# Mutations in a minibinder against prolyl-tRNA synthetase

The target was prolyl-tRNA synthetase from Gammaproteobacteria.

Target sequence: MPSQKLQAYLQQNEVKYTSIAHPLAYSAQHISHMCNVPEHQFAKAVIIKVKDKPAMVVMPANYELDFDKLKKSLHEATISLASETDFNRLFTDCELGAMPPFGNLYDIDVYVDKSLANNKEIVFNAGTHTEAIKIAYQDFVKLVKPKEAVAH

Starting binder sequence: SRAEDNRRLEAALKELARELAENGGSDDHVEEFVLAVRERAIYYKNFEEMLALARRFLEEFLEQ

The two are predicted to dock like this:
């Protein structure tokens, strides 16, 4: 089942979405294949710290986060990875690695890799390792209001 | 150093991946194990914690 916060938020905003159940899988690349979507259409969430505050980078499954490019894109040198402890404190209704790209629901800033805008729809984890959600990219932007960045 | 920890993790993943394969893991299952650990290891502070993560995932994958 989707995270309680996410499900309530999508319903409250009357968002058109597709729920995709899939067998247990942990990696974004494998999940994209199980959902029958290209890896660049699957949006994974990576938790970072910007000036010691938690933040979220939303980026395609097929790329690894490039810190140097991200720092340059944001004009910010103080960027590091979050710890597992930071994650557990923030995302109490999600399994590790299954966070939806809705950092706004957890009071953290969201940065989106600009290449995701090339997709009319995106797919992402919904809080567990057995369910994904597909929405229009424009609805993601409207709901989350992320700041565009170059993350890869 | 982080680079040393990552190198140690990659070596450990080779051994753990071999163990999974020897216990009936398909190539796809083994690849998923490696990717799942790599995606999450970035949140752990040193090799010991990364290895503990990898062993928990191995146990999980052996049960599947």

All structures and binding outcomes described here were computed rather than measured.

## Ala36Ile + Glu39Lys + Tyr43His

Ala36Ile + Glu39Lys + Tyr43His, in binder helix 2, was computed to be strongly unfavorable. In the parent sequence, Ala36 lay against target Tyr26, while Glu39 and Tyr43 hydrogen-bonded to the backbone of target Ala28 and Ile47, respectively. The mutant could not be placed reliably, and no single mutation could be blamed.

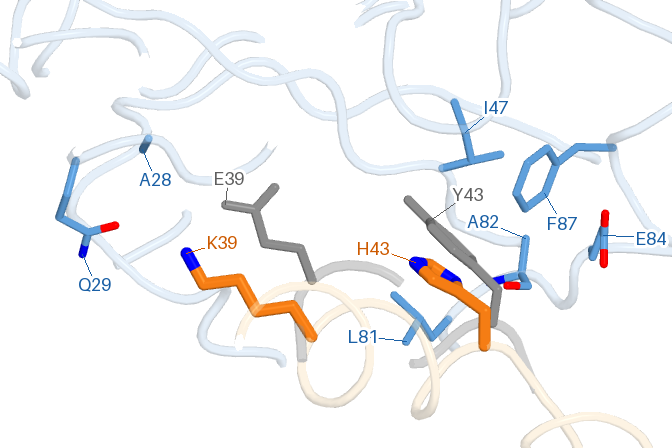
Tyr43His and Glu39Lys near target Ala28, Ile47 and Glu84, with old side chains gray, new ones orange and target residues blue. Throughout, dashed lines are the polar contacts of just the one model drawn; some don't hold up in repeat predictions, and the text doesn't count them.

## Tyr44Gln

The binder loop mutation Tyr44Gln was computed to be favorable and entered the parent sequence. Tyrosine had packed against target Glu84, whereas glutamine hydrogen-bonded to it, and binder Arg40 gained a salt bridge to the same residue. These polar partners probably suited the carboxylate well enough to offset hydrogen bonds lost at target Tyr26 and His30.

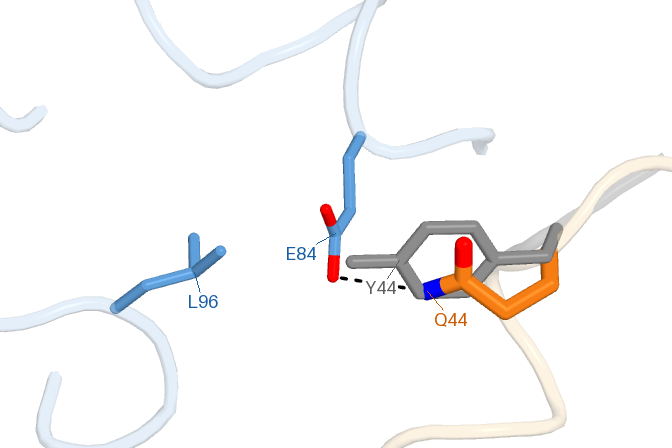
Tyr44Gln beside target Glu84 and Leu96.

## Ile42Val

Ile42Val, in helix 2, was computed to be unfavorable. Isoleucine had rested on target Leu81, which valine only grazed. Removing one carbon probably weakened this hydrophobic contact.

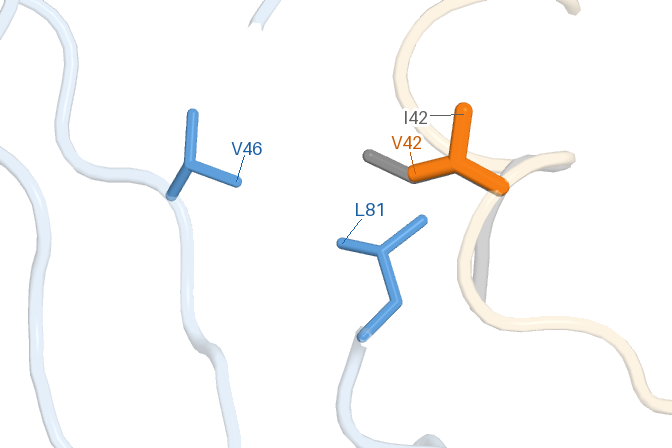
Ile42Val with target Val46 and Leu81.

## Glu32Asp + Arg40Asn + Phe57Leu

An unfavorable outcome was computed for Glu32Asp + Arg40Asn + Phe57Leu. Binder Asp32 preserved the hydrogen bonds to target Tyr26 and Ser27. Asn40, however, lost the salt bridge to target Glu84 and the contact with target Leu96, and Leu57 in helix 3 no longer held against target Tyr26. Either substitution could account for the decline.

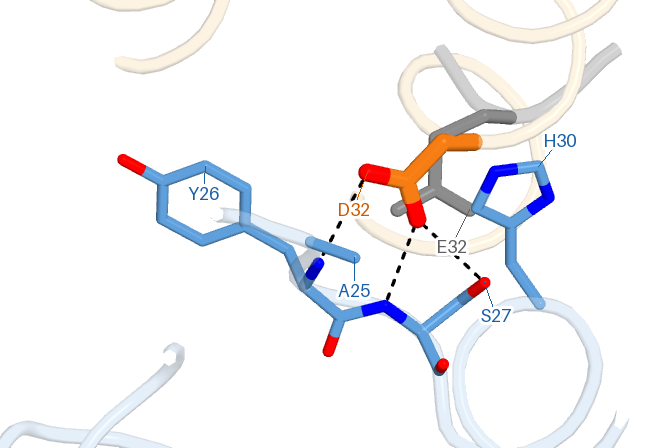
Glu32Asp among target Ala25, Tyr26, Ser27 and His30.

## Glu60Ala

In helix 3, Glu60Ala was computed to be strongly unfavorable. Glutamate had both packed against and hydrogen-bonded to target Tyr26, but alanine, probably too short, made no lasting contact. Binder Arg40 also exchanged its salt bridge with target Glu84 for contacts with target Tyr26 and His129.

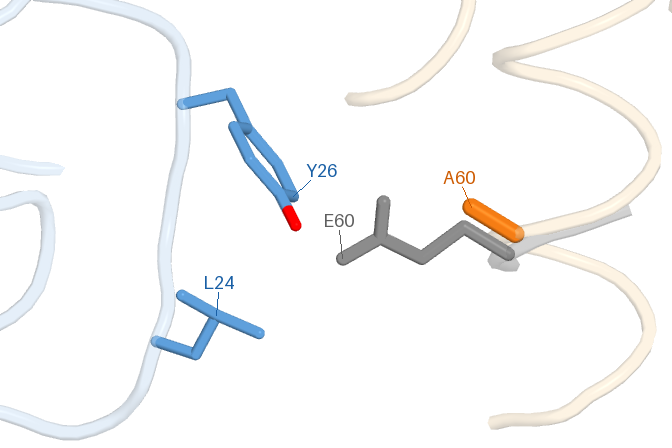
Glu60Ala near target Leu24 and Tyr26.

## Phe57Ile

Phe57Ile was computed to be highly unfavorable. The phenylalanine ring had lain against target Tyr26, and the mutant had no dependable binding geometry. A shorter side chain, branched close to the backbone, may have been unable to cover the tyrosine.

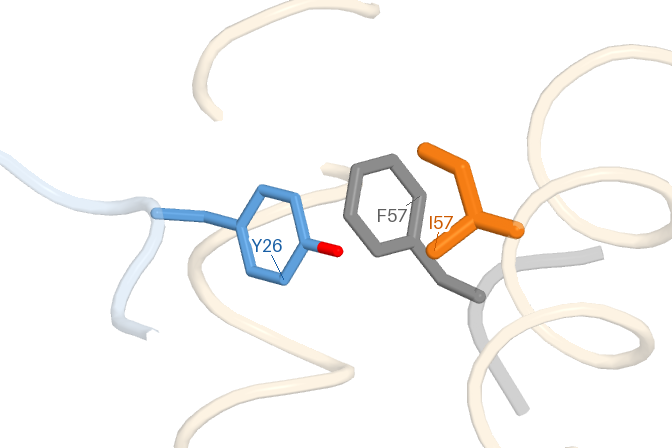
Phe57Ile beside target Tyr26.

## Glu32Arg + Leu35Ala + Glu39Gln

Together, Glu32Arg + Leu35Ala + Glu39Gln were computed to be strongly unfavorable, yielding no reliable complex. The two binder glutamates had hydrogen-bonded to the target backbone from Tyr26 to Ala28, while Leu35 only brushed target Ser27 and Gln29. Carboxylates often suit the exposed backbone amides at the start of a helix, as found here in the target, so their removal was a plausible cause.

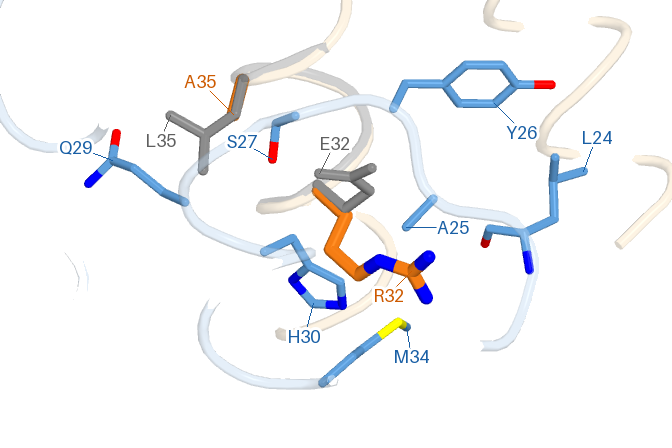
Glu32Arg and Leu35Ala, overlaid on the parent pose, near target Tyr26, Ser27, Gln29 and His30.

## Leu35Val + Ala36Val + Tyr43Asp

The mutant Leu35Val + Ala36Val + Tyr43Asp was computed to be markedly unfavorable, and its placement was uncertain. Binder Ala36 had contacted target Tyr26, and Tyr43 had packed against target Ile47, Ser83 and Phe87. A charge in that largely nonpolar patch may have been costly, as may two β-branched valines in helix 2.

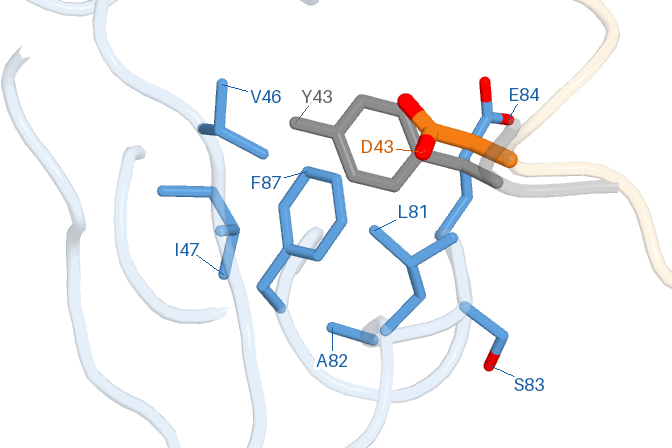
Tyr43Asp, overlaid on the parent pose, near target Ile47, Ser83 and Phe87.

## Glu32Asn + Glu39His + Ile42Trp

For Glu32Asn + Glu39His + Ile42Trp, the computed effect was strongly unfavorable. The mutant removed both carboxylates that had bonded to the backbone of target Tyr26 through Ala28, and put a bulky ring where isoleucine had met target Leu81. No trustworthy arrangement emerged, and the effects of charge and size could not be separated.

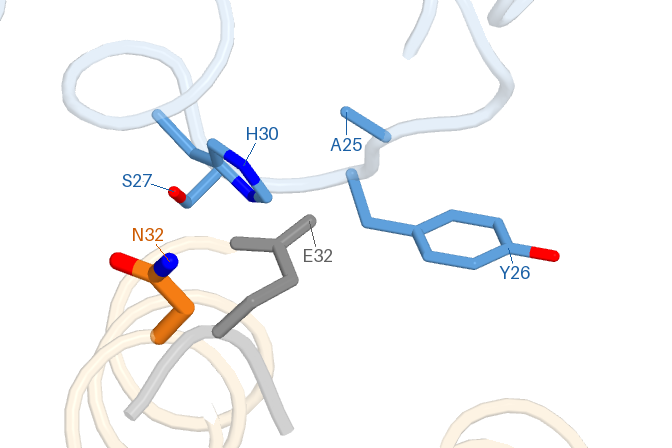
Glu32Asn with target Ala25, Tyr26, Ser27 and His30.

## Glu32Asp

On its own, Glu32Asp was computed to be favorable and was carried forward. Aspartate kept the hydrogen bonds to target Tyr26 and Ser27 and added packing against target Ala25, suggesting that the shorter acid fitted more closely. Binder Arg40 traded its salt bridge with target Glu84 for a hydrogen bond to the target Tyr26 backbone. The earlier penalty for Glu32Asp + Arg40Asn + Phe57Leu thus probably arose at position 40, 57 or both.

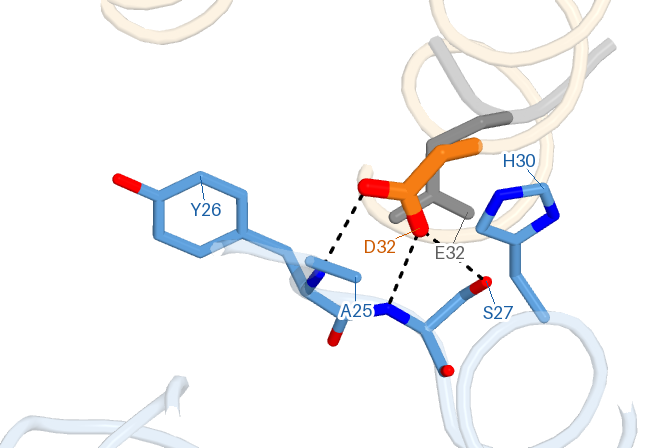
Glu32Asp beside target Ala25, Tyr26, Ser27 and His30.

## His29Asp + Phe57Met + Glu60Ile

His29Asp + Phe57Met + Glu60Ile was computed to be favorable and became the parent sequence. Binder position 29, in helix 2, made no persistent target contact before or after. Met57 and Ile60 both packed against target Tyr26, although the Glu60 hydrogen bond was gone. Nonpolar side chains with enough reach apparently sufficed there, but the contacts did not explain the gain.

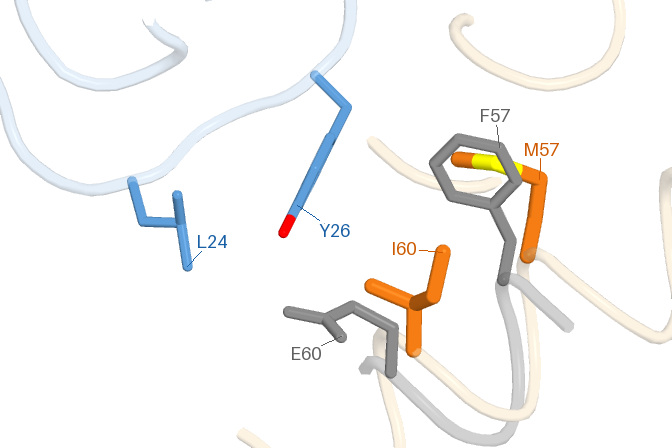
Glu60Ile and Phe57Met near target Leu24 and Tyr26.

## Ala36Gly + Ile42Leu + Lys45Pro

A strongly favorable outcome was computed for Ala36Gly + Ile42Leu + Lys45Pro, and all three mutations were kept. The binder shifted on the target. Gly36 only skimmed target Tyr26 and Ser27, where alanine had packed, and position 42 moved from glancing contact with target Val46 and Leu81 to packing against target Glu64. In the loop, Pro45 met target Leu81 and Ala82, whereas lysine had lacked a stable partner. Glycine may have made room for the shift while proline supplied nonpolar surface, but none of the three was tested alone.

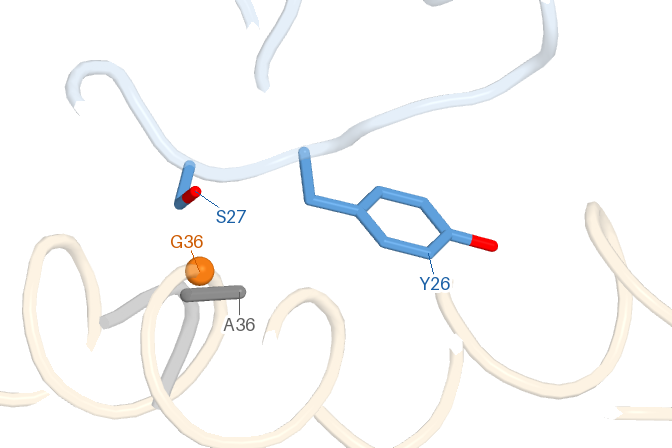
Ala36Gly beside target Tyr26 and Ser27.

## Phe61Met

Near the end of helix 3, Phe61Met was computed to be strongly unfavorable. The Phe61 backbone had hydrogen-bonded to target Tyr26; methionine packed against that residue instead. The binder moved, and its Glu31, Phe33 and Leu42 lost their contacts with target His30, Tyr26 and Glu64, respectively. The phenyl ring may therefore have supported the parent's orientation.

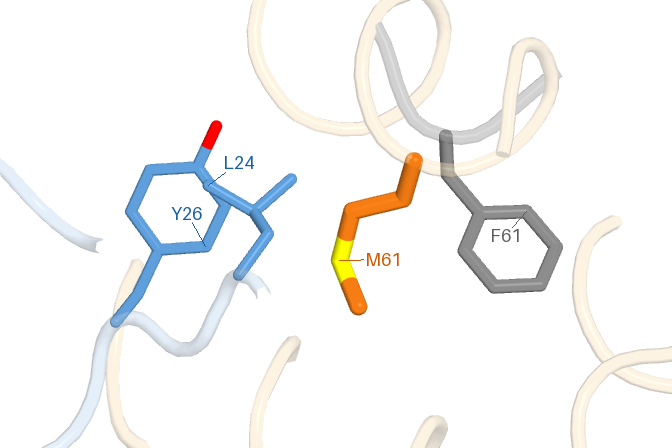
Phe61Met near target Leu24 and Tyr26, with the parent binder overlaid on the mutant pose.

## Arg2Asn + Asp32Glu + Tyr43Phe

Arg2Asn + Asp32Glu + Tyr43Phe was computed to be highly unfavorable and gave no well-defined complex. Binder Arg2, in helix 1, had scarcely reached target Leu81, whereas Asp32 had hydrogen-bonded to target Tyr26, Ser27 and His30. Binder Tyr43 had bonded to the target Leu65 backbone, presumably through the hydroxyl that phenylalanine lacks. Disturbing either polar site could have contributed.

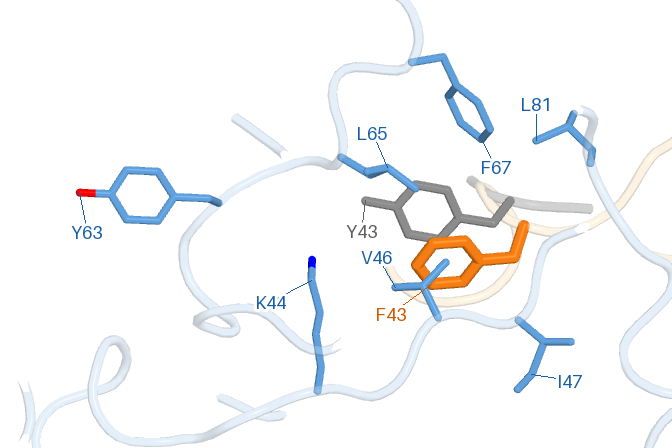
Tyr43Phe, overlaid on the parent pose, near target Val46, Leu65 and Phe67.

## Asp32Leu + Leu35Met + Phe61Met

The combination Asp32Leu + Leu35Met + Phe61Met was computed to be strongly unfavorable, with no reliable placement. Leucine could not reproduce the side-chain hydrogen bonds of binder Asp32, and Phe61Met had already been costly alone. The effect of replacing binder Leu35, which had rested on target Ser27, remained unresolved.

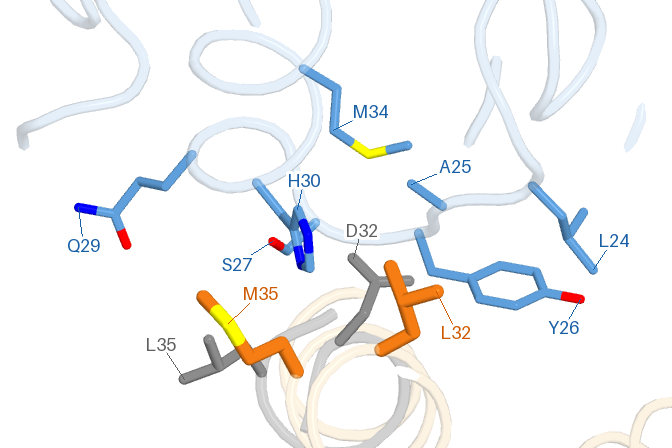
Asp32Leu and Leu35Met near target Tyr26, Ser27, Gln29 and His30.

## Asp32Glu

The reversion Asp32Glu was computed to be strongly unfavorable. Aspartate had engaged target Ala25, Tyr26, Ser27 and His30, and one extra methylene left the binder's position uncertain. Because earlier parent sequences had accommodated glutamate, the shifted interface probably demanded the shorter acid more strictly. This mutation alone could also explain the result for Arg2Asn + Asp32Glu + Tyr43Phe.

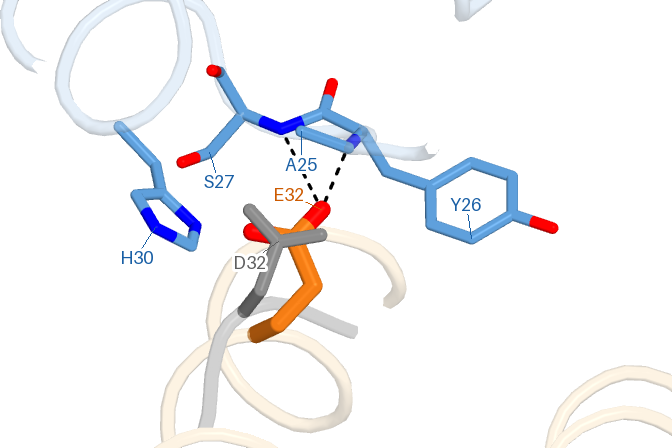
Asp32Glu among target Ala25, Tyr26, Ser27 and His30.

## The resulting design and the target's preferences

The best design carried His29Asp + Glu32Asp + Ala36Gly + Ile42Leu + Tyr44Gln + Lys45Pro + Phe57Met + Glu60Ile and was computed to be far more favorable than the starting binder.

Final binder sequence: SRAEDNRRLEAALKELARELAENGGSDDDVEDFVLGVRERALYQPNFEEMLALARRMLEIFLEQ

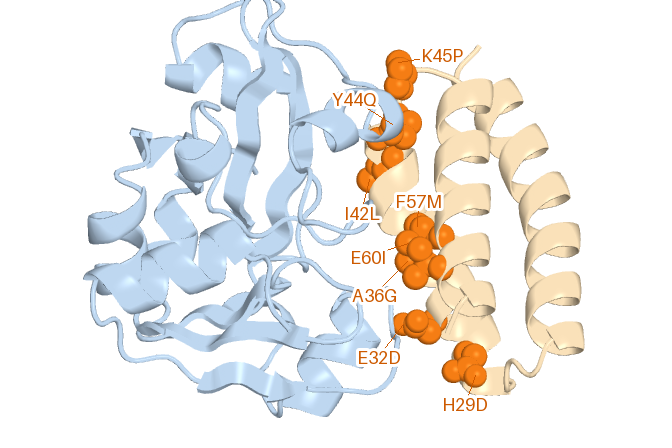
The final complex, with the target pale blue, the binder pale orange and side chains that differ from the start as orange spheres.

The predictions favored acidic binder residues facing target Tyr26 through His30. Aspartate was preferred at position 32, and Glu39, replaced only in combinations, bonded to the target Ala28 backbone. Target Tyr26 was surrounded by the binder's nonpolar Phe33, Met57 and Phe61, with a small residue at position 36. Binder Ile60 ended up against target Glu95 and His129.

Across the rest of the site, the favored binder used Arg40 to bond to the backbone of target Tyr26 and Gly97, and Tyr43 to pack against target Val46, Leu65 and Phe67. It placed a polar Gln44 at target Glu84, Leu42 against target Glu64, and Pro45 against target Leu81 and Ala82.

Single mutants argued against lengthening binder Asp32, shortening position 42 to valine or position 60 to alanine, and placing isoleucine at 57 or methionine at 61. Every mutant that removed the acid at 32 or 39, or replaced Arg40 or Tyr43, was also predicted to be unfavorable, although those effects were never isolated.